Reshaping a minibinder for proteasome assembly chaperone 3

The surface this binder covers on proteasome assembly chaperone 3, from Cyclophyllidea, is a patch of beta strands bordered by loops. The strands display mostly nonpolar side chains, including methionine, phenylalanine, isoleucine and leucine. The loops add more of these, along with polar groups and a lysine.

Target sequence: MEFPRIDKNSISLLDSSLKVDVVKMEFSNLIFVIISSNGKLGDMVLYEEQTTDAPGFSLSKKSSTYESRTILGCDRDGSHLLAKKIATDLKTNKKVLVSSTLAKPISYSDATEICKALTAPDAI

Starting minibinder, 67 residues: SNFEITEDPDGYVRYTDPEYGVVIRARLLSPDGRDFDLEQISGDIGLVDLSDFAALLQRAAERARAN

Predicted starting complex, target first:
């Protein structure tokens, strides 16, 4: 049994002029994504659904919101934007934890390349 | 890299790097190793090499299978 399942790719981000490792580890309760330009972990943002139960008996589904919060490291807007994009593109209802070493927000094109790597077969 | 991986009584495995003062804990929350939890105790997790983190996860998987 090889859990967690680990898929690793290395890609070049043309607009940022960076080479990054992109790692995906899928667990039952979450998907853990690592984007590393330097071989280390970075700040970690958790993207998850937040729901609140009213006390008592209810037949309706509760409203929920999706929120991202920095759980480790620096709180950077670029990390939150990246985590949201990744969670959306993975089309999952699991929590998504994203570790990123990227200091600045990246372009739409670079973010798309990361998401392509996260959905591609392990081919590198 | 000078780090240690040890086992805590509550099912977590602990990564300790005394050179940088980093302490983190990880647990796979089910016997099949599919539920993951990560806790930073101290230090800067950004100083952890991905290869060392992989060793921590491997140890957590081994512990989850043993329980």
């Amino acid at each position: 049994m090889e859990f967690p399942r680990i898929d690793k790719n290395s890609i070049s981000l043309l607009d940022s002029s960076l080479k990054v490792d992109v790692v995906k580890m899928e667990f039952s309760n979450l998907i853990f994504v690592i984007i590393s330009s330097n071989g280390k972990l970075g700040d970690m943002v958790l993207y998850e659904e937040q729901t609140t139960d009213a006390p008592g008996f209810s037949l309706s589904k509760k409203s929920s919101t999706y929120e991202s919060r920095t759980i480790l490291g620096c709180d950077r807007d670029g990390s939150h934007l990246l985590a949201k994009k990744i969670a959306t593109d993975l089309k999952t209802n699991k929590k998504v934890l994203v570790s990123s070493t990227l200091a600045k927000p990246i372009s739409y094109s670079d973010a798309t390349e990361i998401c392509k790597a996260l959905t591609a077969p392990d081919a590198i | 890299s000078n780090f240690e991986i040890t086992e805590d009584p509550d099912g977590y495995v602990r990564y300790t790097d005394p050179e940088y003062g980093v302490v983190i804990r990880a647990r796979l929350l089910s016997p099949d190793g599919r539920d993951f939890d990560l806790e930073q105790i101290s230090g800067d997790i950004g100083l952890v090499d991905l290869s060392d983190f992989a060793a921590l996860l491997q140890r957590a998987a081994e512990r989850a299978r043993a329980n």

The binder's fourth strand runs from the target's Ser28 loop across to its Leu72. The binder loop that follows meets target Lys40 and Leu41, and a helix then covers target Met25, Phe32 and Ile34.

All structures and outcomes here are computed by a model, so they are plausible but untested by experiment. Each candidate is compared with its parent, the best design so far, and changes always refer to binder residues.

Is the I24L/F36L/Q40L candidate a stronger binder? Prediction: yes, stronger, and it becomes the parent.

On the binder's fourth strand, Leu36 keeps phenylalanine's contacts with target Leu30 and Phe32 but gives up Phe27 and a backbone hydrogen bond to Asn29. Binder Leu40 only grazes target Leu72, where glutamine rested, and position 24 has no lasting contact either way. Meanwhile, binder Asp32 gains a backbone hydrogen bond with target Ser28. A smaller residue at 36 may let this region settle differently, but no single change can take the credit.

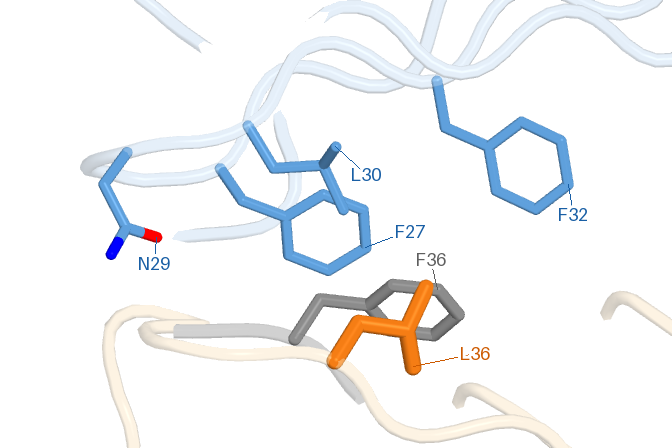
F36L beside target Phe27, Asn29, Leu30 and Phe32, with the old side chain gray, the new one orange and target residues blue. Throughout, dashed lines are the polar contacts of just the one model drawn; a bond that most other predictions lack is treated as absent in the text.

Is G33R/F53E a weaker or stronger partner for the target? Prediction: much weaker, it appears.

The model finds no convincing placement for this candidate. In the parent, loop residue Gly33 merely skims the target, while Phe53 reaches from the helix to target Phe32, Ile34 and Leu41. Burying a charged glutamate among those oily side chains is probably costly, though the arginine may contribute.

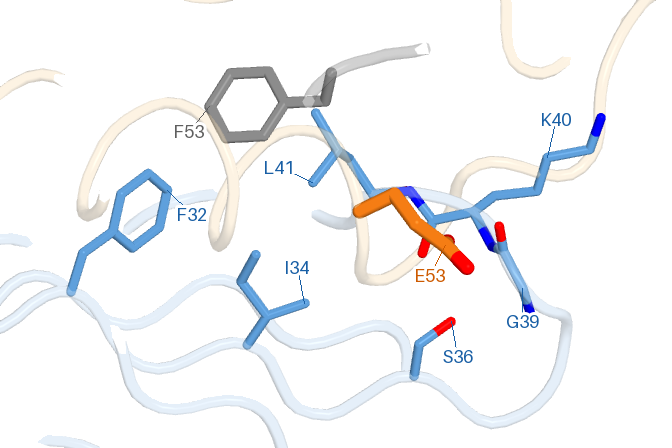
F53E laid onto the parent's pose, with target Phe32, Ile34 and Leu41.

What is the verdict on L36M/L50N: tighter, looser or the same binding? Prediction: looser.

On the binder's helix, Asn50 keeps leucine's backbone hydrogen bond to target Gly39 and its contact with Ile34, but loses Lys40 and Leu41. Binder Met36 holds target Leu30 and lets go of Phe32. Contacts gained elsewhere apparently do not compensate, perhaps because polar asparagine is a poor substitute on a nonpolar surface.

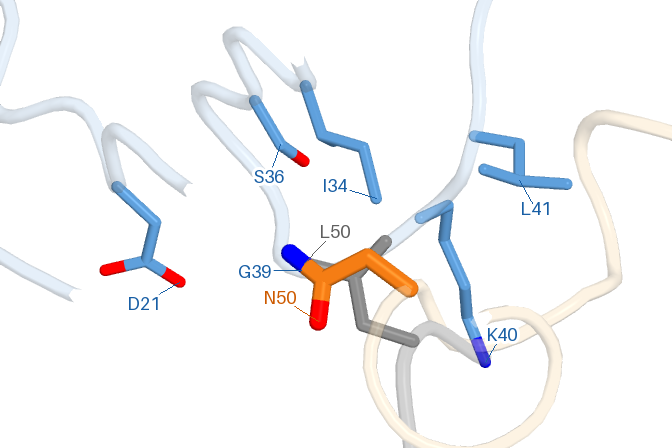
L50N among target Ile34, Gly39, Lys40 and Leu41.

Would swapping the parent for D49G/L50A/F53Y improve our hit? Prediction: no, a setback.

Glycine removes the side chain that forms a salt bridge with target Lys40. Alanine shortens the leucine lying against target Ile34 and Leu41, and tyrosine adds a hydroxyl to a ring in nonpolar surroundings. Any of these could hurt, and the modelled complex is too uncertain to say which.

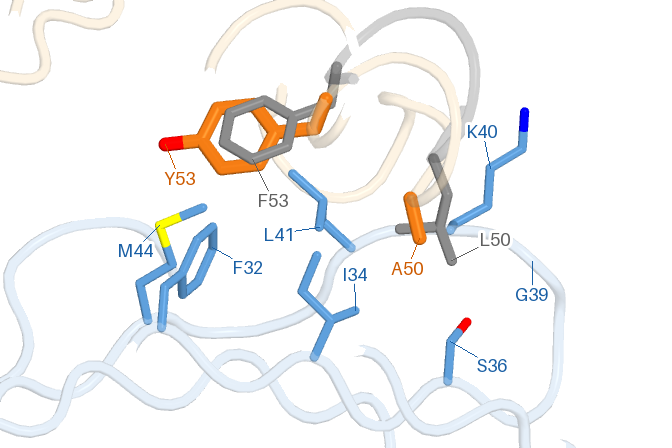
L50A and F53Y with target Phe32, Ile34, Lys40 and Leu41.

Is the L38V/I45R candidate a stronger binder? Prediction: no, it's weaker.

On the fourth strand, the parent's Leu38 touches target Phe32, Met44 and Leu72, and the shorter valine holds none of them. In the binder's loop, Arg45 leaves isoleucine's partners, target Leu41 and Met44, for Leu72, Gly73 and a salt bridge with Asp43. The new charge pair seems not to repay the lost nonpolar packing.

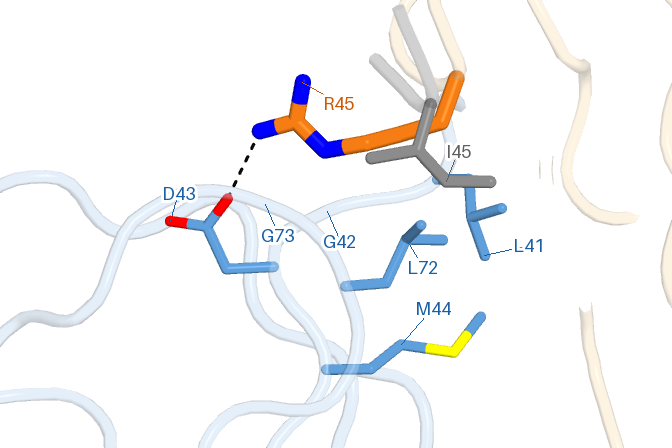
I45R near target Leu41, Asp43, Met44, Leu72 and Gly73.

Does P31Y/L38V/V48Y make a weaker or stronger partner? Prediction: far weaker, it appears.

The parent's Val48 nestles against target Leu41 and shares a backbone hydrogen bond with it, while its Pro31 only brushes target Phe3. Bulky tyrosines may disturb both binder loops, on top of the shortening at 38. With no reliable bound arrangement, the causes cannot be separated.

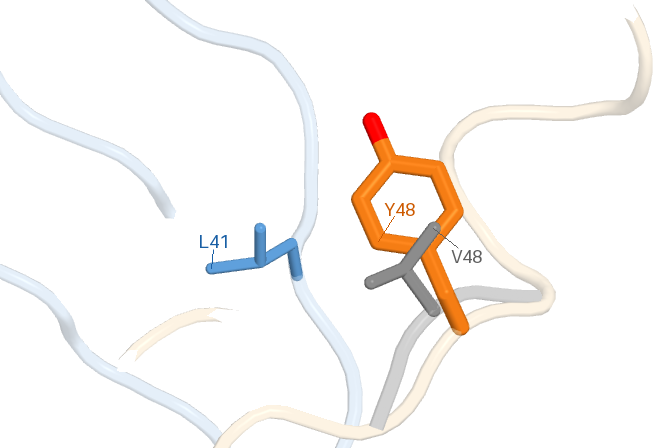
V48Y next to target Leu41.

Is binding tighter, looser or the same with L47W/V48L/L50E? Prediction: much looser.

Again the model cannot settle where the binder sits. The parent's Leu47 hardly meets target Lys40, but its Val48 and Leu50 both grip target Leu41. A charge at 50, facing target Ile34, is a likely problem, and the larger loop residues may add crowding.

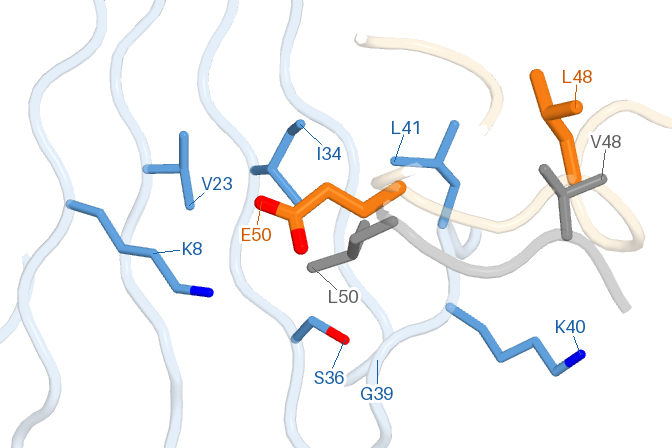
L50E and V48L with target Ile34, Gly39, Lys40 and Leu41.

Would replacing the parent with S42A/I45P improve our hit? Prediction: yes, an improvement, and both changes carry forward.

Binder position 42, on the fourth strand, makes no lasting contact as serine or alanine. Pro45 trades target Leu41 and Met44 for Leu72 and Gly73. Arginine reached those too in a losing candidate, so the benefit may instead involve proline stiffening the loop. Farther along the interface, the backbone hydrogen bond with target Ser28 passes from binder Asp32 to Arg34, and binder Asp35 and Leu36 engage target Asn29. Neither change is tested alone.

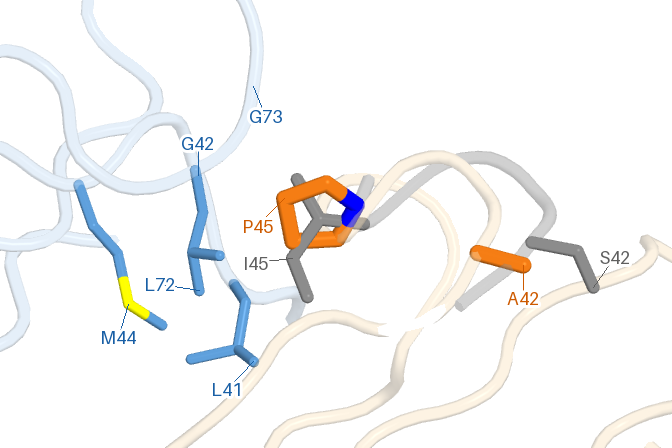
I45P and S42A with target Leu41, Met44, Leu72 and Gly73.

Is the I41V candidate a stronger binder? Prediction: no, it binds about as well.

Although binder position 41 lies on the fourth strand, neither isoleucine nor valine holds a contact with the target, so losing a methyl group plausibly matters little. The parent keeps isoleucine.

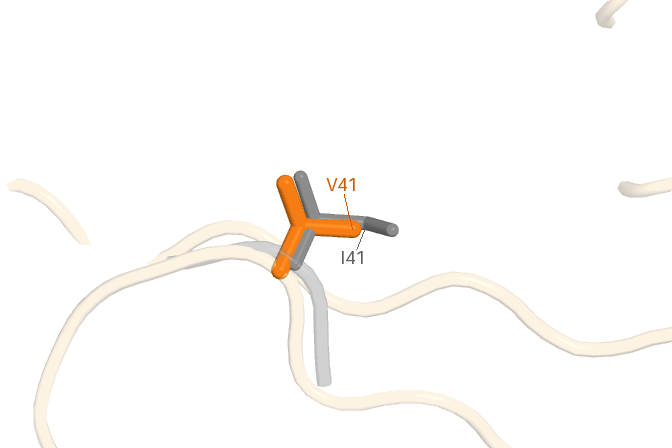
I41V, with no target residue close enough to draw.

Is V48R/D49E a weaker or stronger partner for the target? Prediction: much weaker, it seems.

In the parent's loop, Val48 lies on target Leu41 and Asp49 pairs with target Lys40. Glutamate keeps the negative charge but extends its reach, while arginine puts a long, charged chain at a nonpolar contact. Arginine looks the likelier cause, although the model offers no trustworthy complex to check.

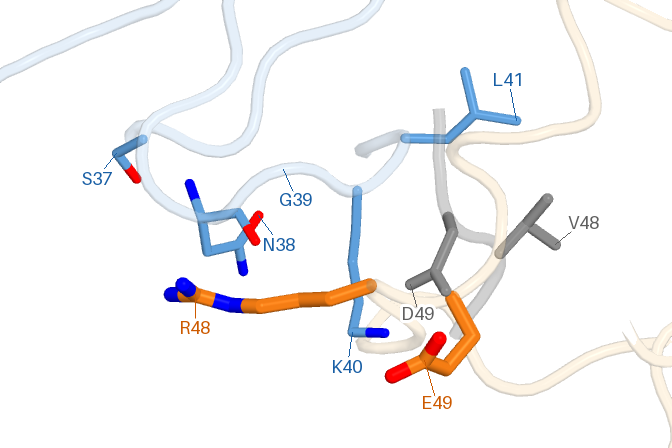
V48R and D49E laid onto the parent's pose, beside target Gly39, Lys40 and Leu41.

What is the verdict on L28R/D32L/F53M: tighter, looser or the same? Prediction: far looser.

The parent's Leu28, on the third strand, rests against target Phe3 and Phe27, while its Asp32 now has no regular partner. Arginine brings charge to that aromatic pair, and flexible methionine replaces the flat ring lying against target Phe32, Ile34 and Leu41. Both could spoil the fit, but this candidate's placement is unresolved.

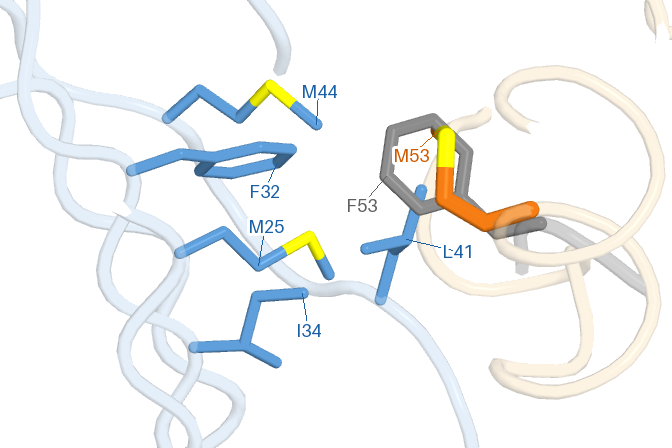
F53M among target Met25, Phe32, Ile34, Leu41 and Met44.

Would swapping the parent for L29S improve our hit? Prediction: yes, an improvement, making this the new parent.

Binder position 29, on the third strand, has no sustained target contact before or after, so the contacts do not explain the gain. Serine might suit the binder's own fold or surface better.

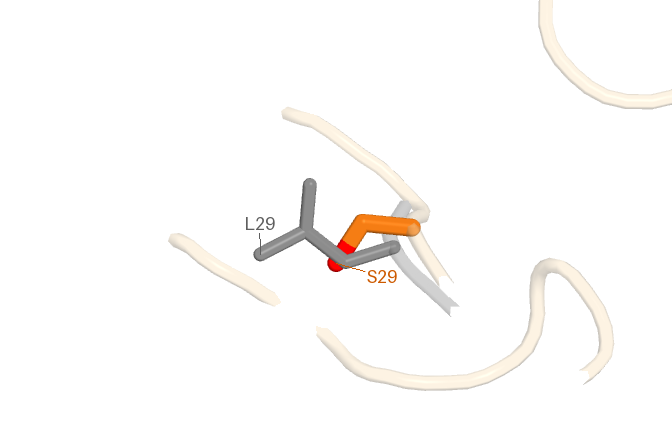
L29S, with no target residue near enough to show.

Is the S30G/G46A/Q58T candidate a stronger binder? Prediction: no, it binds about as well, and the parent stays.

All three sites are peripheral, which may explain the tolerance. Binder loop position 30 remains out of steady contact. Ala46 skims target Lys40 and Leu41 as glycine did, and now Gly42 too. On the helix, Thr58 drops glutamine's faint contact with target Glu2.

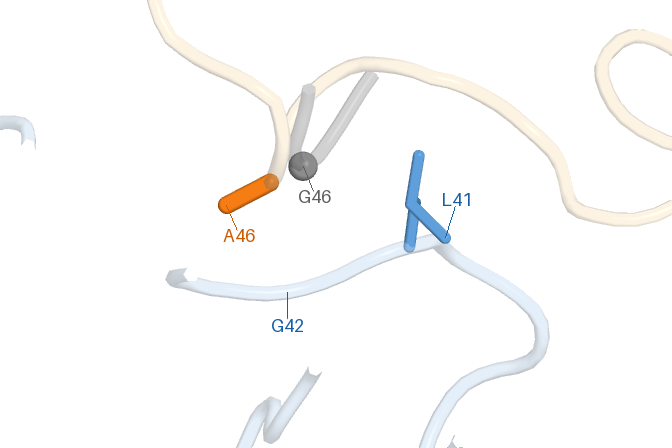
G46A beside target Leu41 and Gly42.

Does L36K make a weaker or stronger partner? Prediction: weaker, it appears.

The parent's Leu36 lies against target Phe27 and Phe32, with a backbone hydrogen bond to Asn29. Lysine loses these and instead bonds through its backbone to target Ser28. The binder shifts, its Leu38 moving onto target Phe27 and Asn29 and its Arg34 losing target Phe3 and Ser28. This lone change suggests that the aromatic patch accommodates a charged side chain poorly.

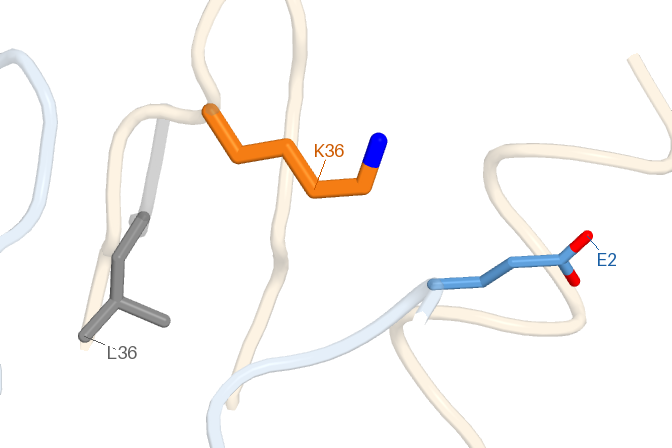
L36K with the old binder laid onto the new pose, showing target Glu2.

Is binding tighter, looser or the same with R65K? Prediction: about the same.

Arg65 on the binder's helix only glances off target Phe3, and lysine keeps the positive charge without a stable contact. Little seems to be at stake here, and the change is not kept.

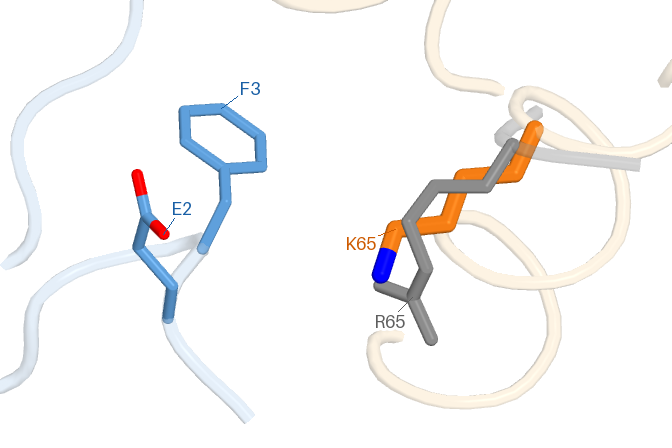
R65K with target Glu2 and Phe3.

Would trading the parent for D35P improve our hit? Prediction: no, a large setback.

Binder Asp35 sits against target Asn29, whereas proline only grazes that residue and Ser28. Next door, binder Arg34 loses its backbone hydrogen bond with target Ser28. Proline restricts backbone angles and lacks an amide hydrogen, so it probably distorts the fourth strand where it meets the target's loop.

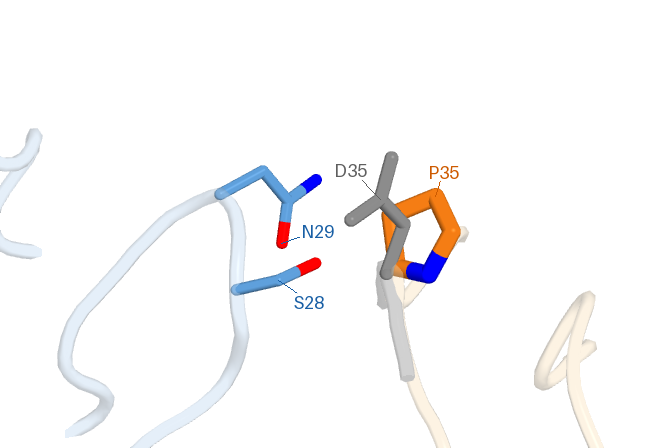
D35P beside target Ser28 and Asn29.

The best design overall is the L29S candidate, which carries I24L/L29S/F36L/Q40L/S42A/I45P. It is predicted to bind far better than the starting design, and its interface is modelled with confidence.

Final sequence: SNFEITEDPDGYVRYTDPEYGVVLRARLSSPDGRDLDLELIAGDPGLVDLSDFAALLQRAAERARAN

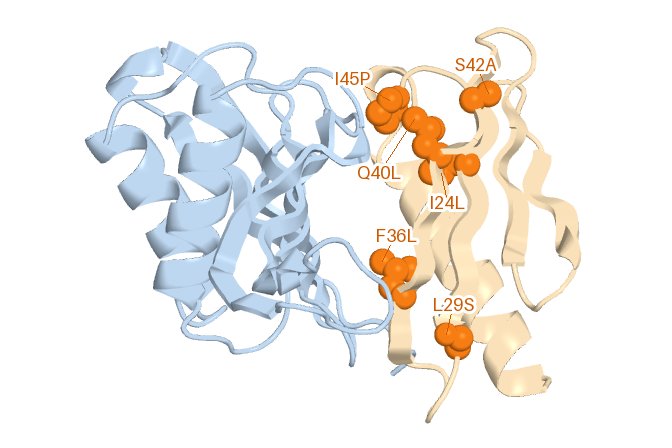
The whole final complex, with the target pale blue, the binder pale orange and side chains that differ from the start as orange spheres.

For this target, the predictions favor a nonpolar binder face secured by backbone hydrogen bonds. Leucines at binder positions 28, 36, 38 and 40 cover target Phe3, Phe27, Phe32, Met44 and Leu72. Binder Val48, Leu50 and Phe53 gather around target Leu41, the latter two also covering Ile34, and binder Leu57 meets target Met25. Backbone hydrogen bonds link binder positions 34, 36, 48 and 50 to target Ser28, Asn29, Leu41 and Gly39 respectively, while binder Asp49 supplies a negative charge for target Lys40.

The predictions also favor serine at binder position 29, and proline at 45 together with alanine at 42. They argue most directly against lysine at 36 and proline at 35. With less certainty, since those changes come in groups, they also argue against shortening 38, placing charge at 28, or replacing the nonpolar side chains at 48, 50 and 53 with polar or differently shaped ones.